# Tuning a nanobody against a Rhodobacterales DNA primase

The surface this nanobody covers, on a DNA primase from Rhodobacterales, is almost entirely helical. It presents a mix of leucines, prolines, alanines and aromatic rings, along with polar glutamines and threonines. Every structure and change in binding described here is a computer prediction rather than an experimental observation.

The target sequence, which may be a single domain of the protein: MRPMLIAAFCLLPVMAVAENPMCAPTGEIVALAVEARKSGEEGPAAITAITAEMTGDVALYAPAVQPLVDWVYSLDEAQLAEDVAGSYVTQCEAQ

The starting nanobody: EVQLLESGGGEVQPGGSLRLSCAASGFTVSDYTMSWYRQAPGKQREWVSVIYTDGSTLYAESVKGRFTISRDNAKNTLYLQMSSLRAEDTAVYYCVRLVIIYSGNPISLIVYWGQGTLVTVKP

The predicted pose of the binder on its target:
Amino acid sequence: MRPMLIAAFCLLPVMAVAENPMCAPTGEIVALAVEARKSGEEGPAAITAITAEMTGDVALYAPAVQPLVDWVYSLDEAQLAEDVAGSYVTQCEAQ
Amino acid sequence: EVQLLESGGGEVQPGGSLRLSCAASGFTVSDYTMSWYRQAPGKQREWVSVIYTDGSTLYAESVKGRFTISRDNAKNTLYLQMSSLRAEDTAVYYCVRLVIIYSGNPISLIVYWGQGTLVTVKP
């Protein structure tokens, strides 16, 4: 019968997704930004506060703080009510 | 397609200066957040500096006042000017492009790394 031709290709190379270590830590930045926005913090203040938490091993991700906070603060209320950090991580890892 | 090629590393005495370059191809440097990272022998990789698309910059506390990140859009090149070098600045330095893809909600972040250039500050 016809073998599943698709199988041969899949392989899969590789979803380098498993090789993108920024996704979980940057997802935590997104979660912090959502908390800050829901608590009424202004965007620039949130950037400062979250950047200050980027010490030790997590300092590696400091360059992502500003763009992630800016993005979270651009969401409307309906979007903000969703699982923003979870959706971000899922999409990041799928790449 | 996307390439990041660092150069300018070498040996230098304490207190000395070096300028690192990152020649970019396949994209326009000023359209992306660009940064420098470094990894010292036996240590984890750490962030050094970033320049955002709007030109604003940030520095790790350990290099603030000694290092300056900049870009030359005509040459499509990112720079790190290092001054007052210390032994603890010895590391492989990496050029990094951060890509933000806005595809509705959520956004995507993709990170591209160069191959690195070695800086050695002799004791």

Residues are numbered sequentially along each chain, not by an antibody scheme. At the outset, the nanobody's framework residues Y37, R45 and W47 gather around target L60, while V50 and Y52 of CDR2 meet target P63. CDR3 stretches across a patch that includes target M22, L68, W71 and Y88. Each mutant makes one substitution in the template, meaning the best design so far, which is initially the starting nanobody.

Mutant 1. P106→F replaces a CDR3 proline that rests against target W71, S87, Y88 and Q91 and hydrogen-bonds to Q91 through its backbone. The mutant is a far better predicted binder and becomes the template. The phenylalanine packs only against target Q91, so the contacts do not explain the gain. One possibility is that proline's ring holds the loop's backbone in an unfavorable shape.

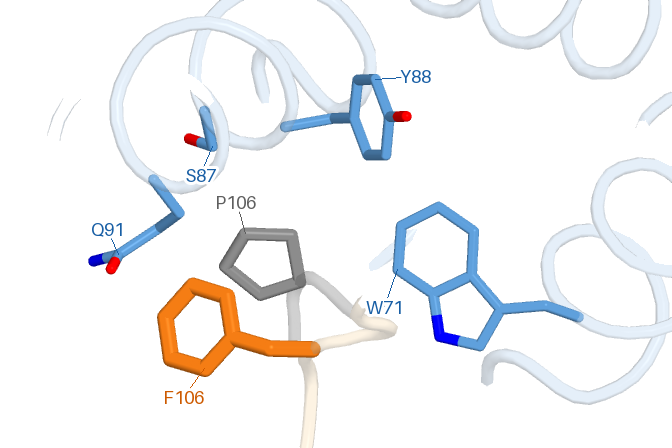
P106→F beside target W71, S87, Y88 and Q91, with the old side chain in gray, the new one in orange and target residues in blue. In every panel, a dashed line is a polar contact in that particular model; the text goes by what most predictions agree on, which may be fewer bonds.

Mutant 2. In CDR2, V50→Y puts an aromatic ring in place of a valine that sits against target P63. The modelled interaction gets much weaker, and the template keeps V50. The tyrosine still meets target P63, as binder L98 now does too. Probably the space beside this proline suits a compact side chain and takes a large ring only with strain.

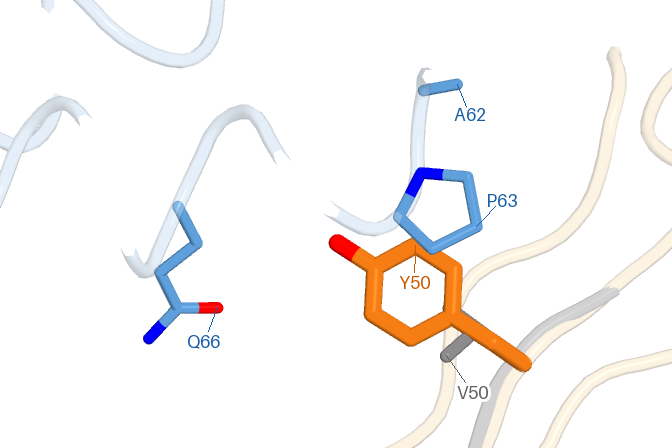
V50→Y near target A62, P63 and Q66, with the old binder overlaid on the new pose.

Mutant 3. L109→A shortens a CDR3 leucine that lies against target M22, T26 and L68. The result is a far poorer predicted binder, so the leucine stays. The mutant cannot be placed reliably on the target, leaving no new contacts to interpret. A likely reason is that alanine's methyl group cannot fill the largely nonpolar space that leucine occupies.

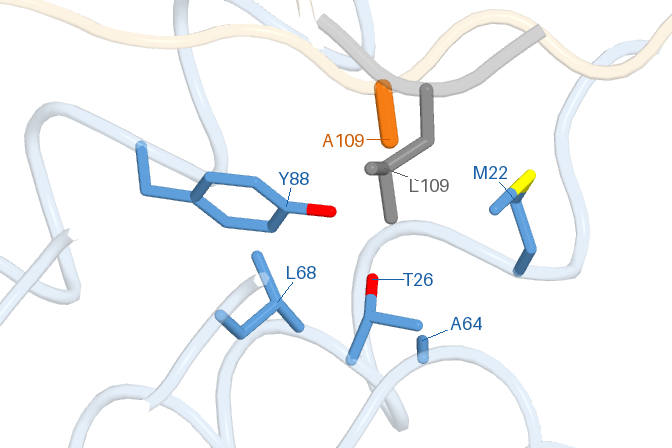
L109→A among target M22, T26, A64, L68 and Y88.

Mutant 4. Y52→D exchanges a CDR2 tyrosine for a short, negatively charged side chain. In the template, the tyrosine leans on target P63 and Q66 and hydrogen-bonds to the backbone of target A62. The substitution greatly weakens the modelled interaction and is dropped. Aspartate only grazes target Q66, apparently lacking both the length to reach the backbone and a broad face to lay against the helix.

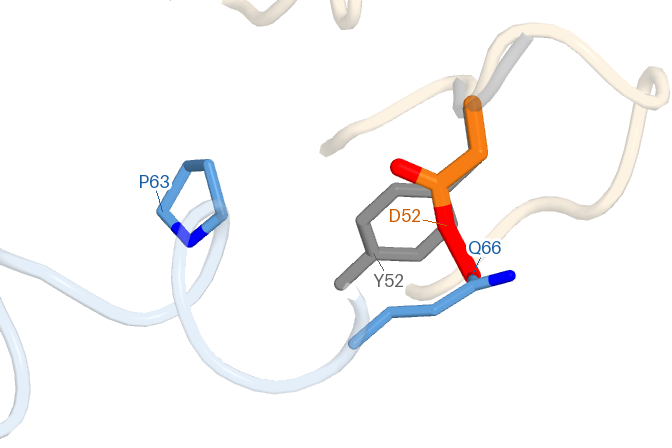
Y52→D beside target P63 and Q66, with the old binder superimposed on the new pose.

Mutant 5. S35→F enlarges a CDR1 serine that just brushes target P63. This mutant is a much poorer predicted binder, and S35 remains. No trustworthy arrangement of the complex emerges, so any explanation is tentative. The serine may sit in a gap too narrow for a phenyl ring, since a light contact need not mean spare room.

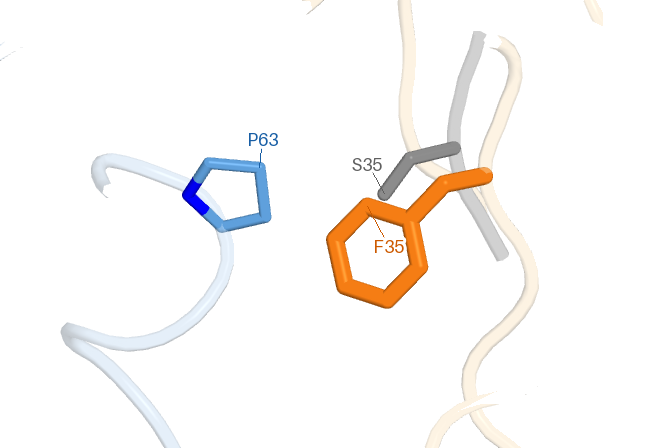
S35→F next to target P63.

Mutant 6. I107→L moves the branch point of a CDR3 side chain nestled against target L68, W71 and Y88. The modelled interaction gets weaker, and isoleucine is retained. The nanobody shifts, with the leucine lying on target A64, P67 and L68 and its backbone hydrogen-bonding to target Y88. Binder W47 and Y52 gain contacts, but binder Y102 leaves target W71, binder L109 leaves target L68, and binder S108 loses its hydrogen bond to target Q95. Isoleucine's particular shape seems to help seat the rest of CDR3.

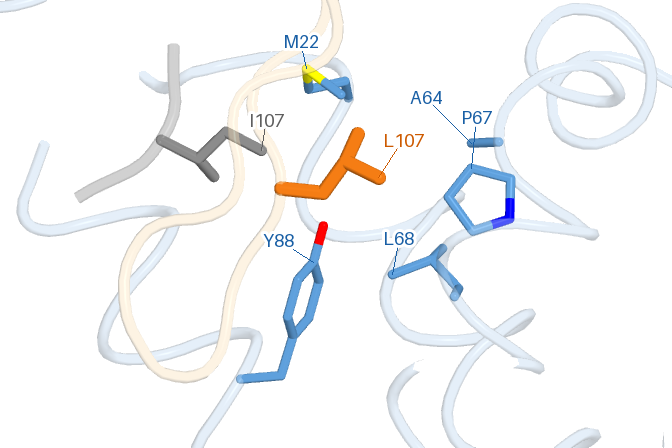
I107→L with target M22, A64, P67, L68 and Y88, the old binder overlaid on the new pose.

Mutant 7. F106→V trades the CDR3 phenylalanine on target Q91 for a smaller, branched residue. Predicted binding is about the same, and the template keeps F106. Valine also rests on target Q91, while binder L98 picks up target A64. This suggests that the gain in mutant 1 owes more to removing proline than to adding an aromatic ring.

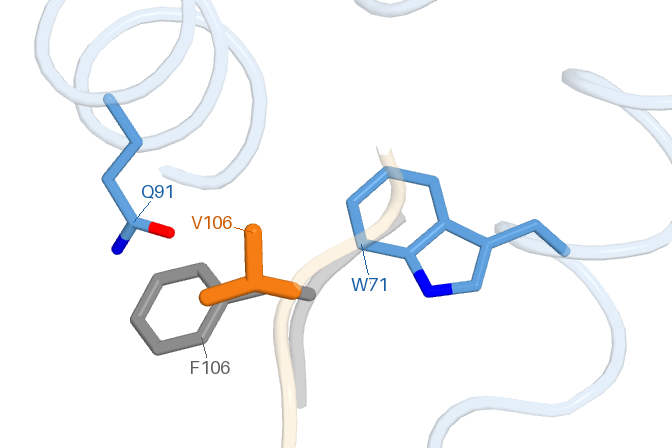
F106→V near target W71 and Q91.

Mutant 8. Y52→M puts a flexible, nonpolar chain in place of the CDR2 tyrosine that covers target P63 and Q66 and bonds to the target backbone at A62. The mutant is a poorer predicted binder and is set aside. Methionine holds on to target Q66 but loses the hydrogen bond and the packing on P63. The penalty is smaller than with aspartate, plausibly because a long nonpolar chain replaces part of the ring's surface.

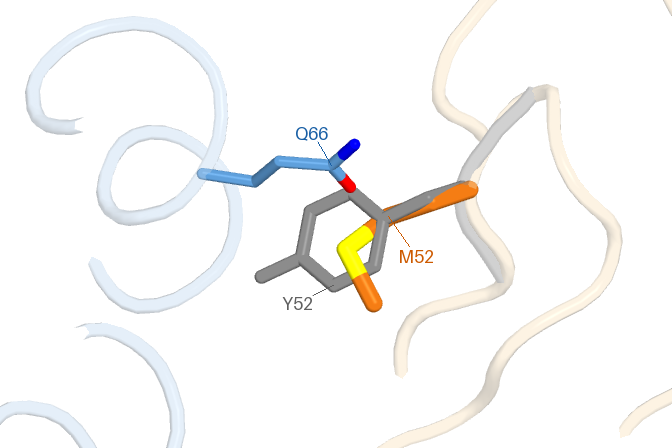
Y52→M beside target Q66, with the old binder superimposed on the new pose.

Mutant 9. N105→Q adds a methylene group to a CDR3 asparagine that touches and hydrogen-bonds to target Q79. The modelled interaction is essentially unchanged, so N105 stays. Glutamine makes only glancing contact with target W71 and Q79, and binder L98 gains target A64. The lost hydrogen bond appears to be worth little, as is common where water can take a partner's place.

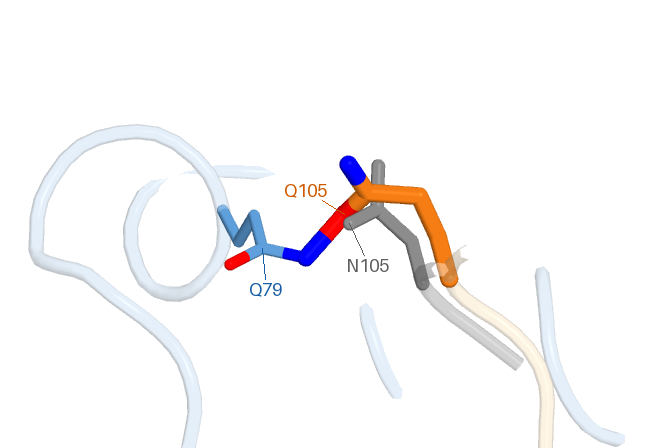
N105→Q next to target Q79.

Mutant 10. L58→Y changes a CDR2 leucine that only skims target T51. The modelled interaction gets much stronger, and Y58 joins F106 in the template. The tyrosine lies across target I47, T48 and T51 and hydrogen-bonds to T48. Binder S35 now packs against target P63, and binder Y52 adds contact with target P67 and a hydrogen bond to the P63 backbone, although binder V111 loses target M22. The likely benefit is that a ring tipped with a hydroxyl suits this partly polar stretch of helix, while also settling nearby binder residues into place.

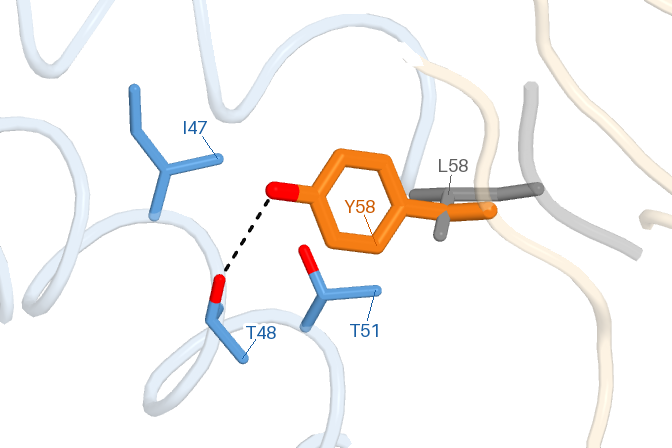
L58→Y alongside target I47, T48 and T51.

Mutant 11. Y102→S removes a CDR3 ring that leans on target W71. The mutant is neither a better nor a poorer predicted binder, and the template retains Y102. Serine hardly reaches target W71, but the backbone of binder G104 now hydrogen-bonds to that tryptophan. Either the new bond offsets the lost packing, or the ring contributes little in the first place.

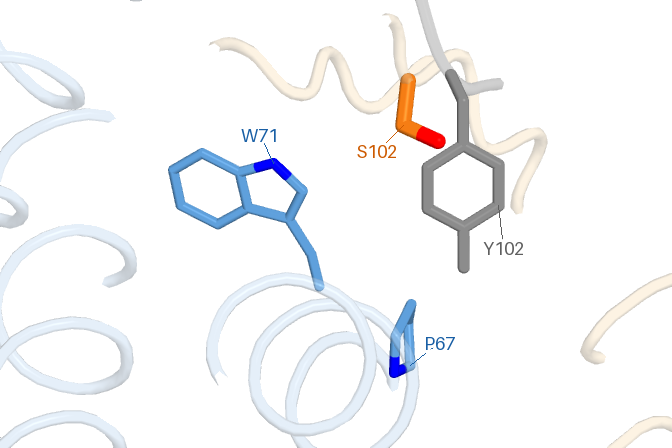
Y102→S near target P67 and W71.

Mutant 12. V111→F enlarges a CDR3 valine that has no consistent contact with the target in the current template. This gives a better predicted binder, and F111 is carried forward. The phenylalanine settles against target M22 and Y61. It probably spans a gap that valine cannot, and methionine and tyrosine are both good packing partners for an aromatic ring.

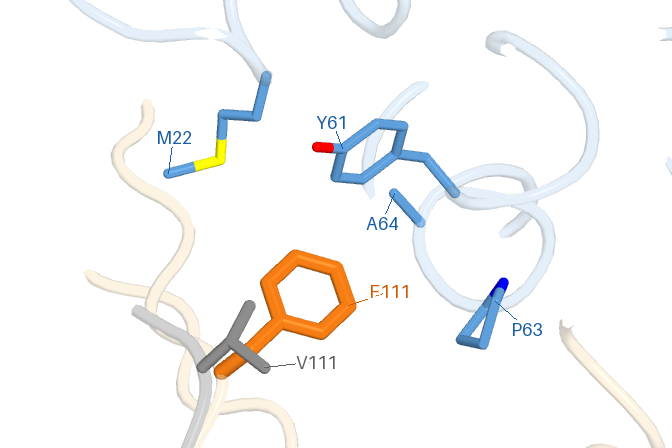
V111→F among target M22, Y61, P63 and A64.

Mutant 13. S108→N swaps in an amide for a CDR3 serine that hydrogen-bonds to Q95, the last residue of the target chain. The modelled interaction holds about level, and the template is unchanged. Asparagine loses the bond and only brushes target Q95. A chain end is often mobile and exposed to water, which may be why this bond counts for little.

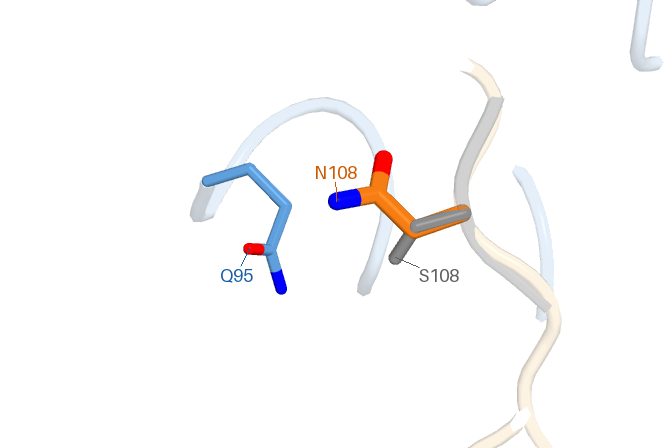
S108→N beside target Q95.

Mutant 14. Y52→D is now made in the template carrying Y58 and F111. Here binder Y52 lies on target P63, Q66 and P67 and hydrogen-bonds to the target backbone at A62 and P63. The mutant is a poorer predicted binder, so the tyrosine stays. Aspartate keeps only the contact with target Q66. The drop is less severe than in mutant 4, perhaps because the added contacts elsewhere help hold the nanobody in position.

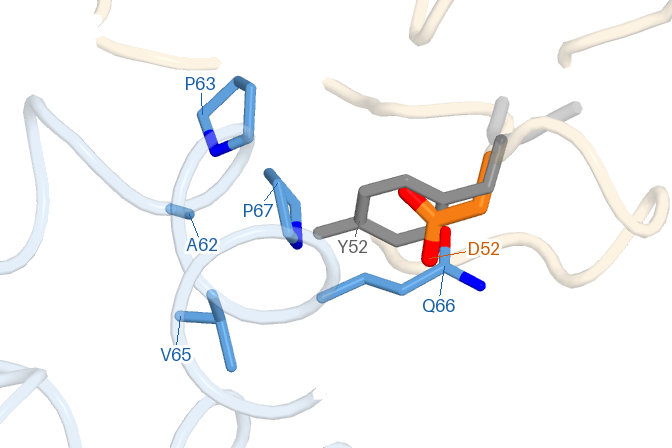
Y52→D with target A62, P63, V65, Q66 and P67.

Mutant 15. T33→W places an indole ring at a CDR1 position where threonine lightly touches target P63. The modelled interaction gets weaker, and T33 is kept. Tryptophan packs against target Q66 and P67 and hydrogen-bonds to Q66, and binder D54, L98 and L109 also gain contacts. However, binder Y52 loses its hydrogen bond to the target's P63 backbone and its packing on P67. The new ring seems to compete with Y52, displacing interactions worth more than those it adds.

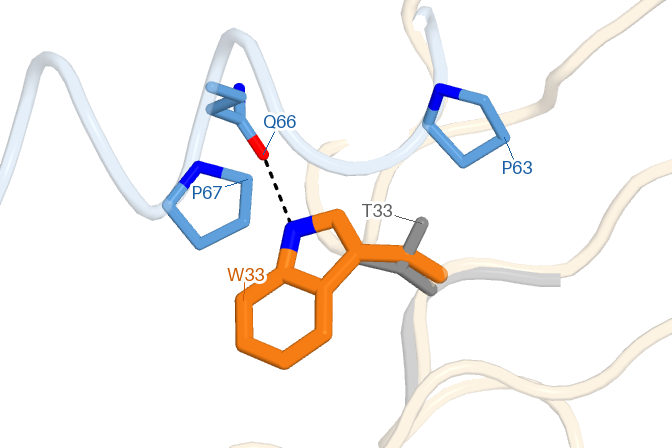
T33→W near target P63, Q66 and P67.

Mutant 16. F111→W expands the CDR3 ring that sits against target M22 and Y61. Predicted binding barely moves, and the template keeps F111. Tryptophan stays on target Y61 but exchanges M22 for P63 and A64, while binder L98 and L109 pick up target A64 and M22, respectively. The site appears to accept either aromatic ring, with no clear reward for the larger one.

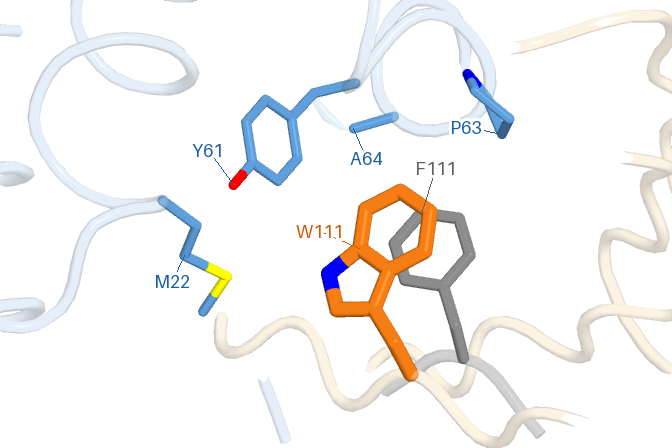
F111→W among target M22, Y61, P63 and A64.

The best design of the series combines L58→Y, P106→F and V111→F. It is a far better predicted binder than the starting nanobody, and its interface is modelled with confidence.

Its sequence: EVQLLESGGGEVQPGGSLRLSCAASGFTVSDYTMSWYRQAPGKQREWVSVIYTDGSTYYAESVKGRFTISRDNAKNTLYLQMSSLRAEDTAVYYCVRLVIIYSGNFISLIFYWGQGTLVTVKP

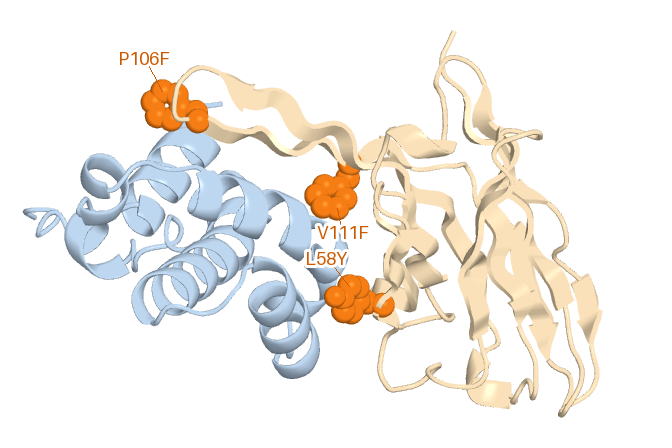
The whole final complex, with the target in pale blue, the binder in pale orange and the side chains that differ from the start as orange spheres.

On this target, the predictions favor well-fitted packing along the helical stretch from L60 to L68 and on the surfaces beside it. In the binder, that means a compact valine at 50 against target P63, and a tyrosine at 52 that both covers the helix and hydrogen-bonds to its backbone. In CDR3, it means isoleucine at 107 against target L68, W71 and Y88, and leucine at 109 against target T26 and L68. Binder Y37 and W47 also cover target L60 and P63, though no mutant tests them. Aromatic rings are favored where they reach additional surface: tyrosine at 58 for target I47, T48 and T51, and phenylalanine or tryptophan at 111 for target Y61.

Binder position 106 does about equally well in the models with phenylalanine or valine, and positions 102, 105 and 108 each tolerate the one substitution tried. The predictions argue against proline at 106, leucine at 107, alanine at 109, and aspartate or methionine at 52. They also disfavor bulky rings at binder positions 33, 35 and 50, where the space around target P63 appears to be filled already.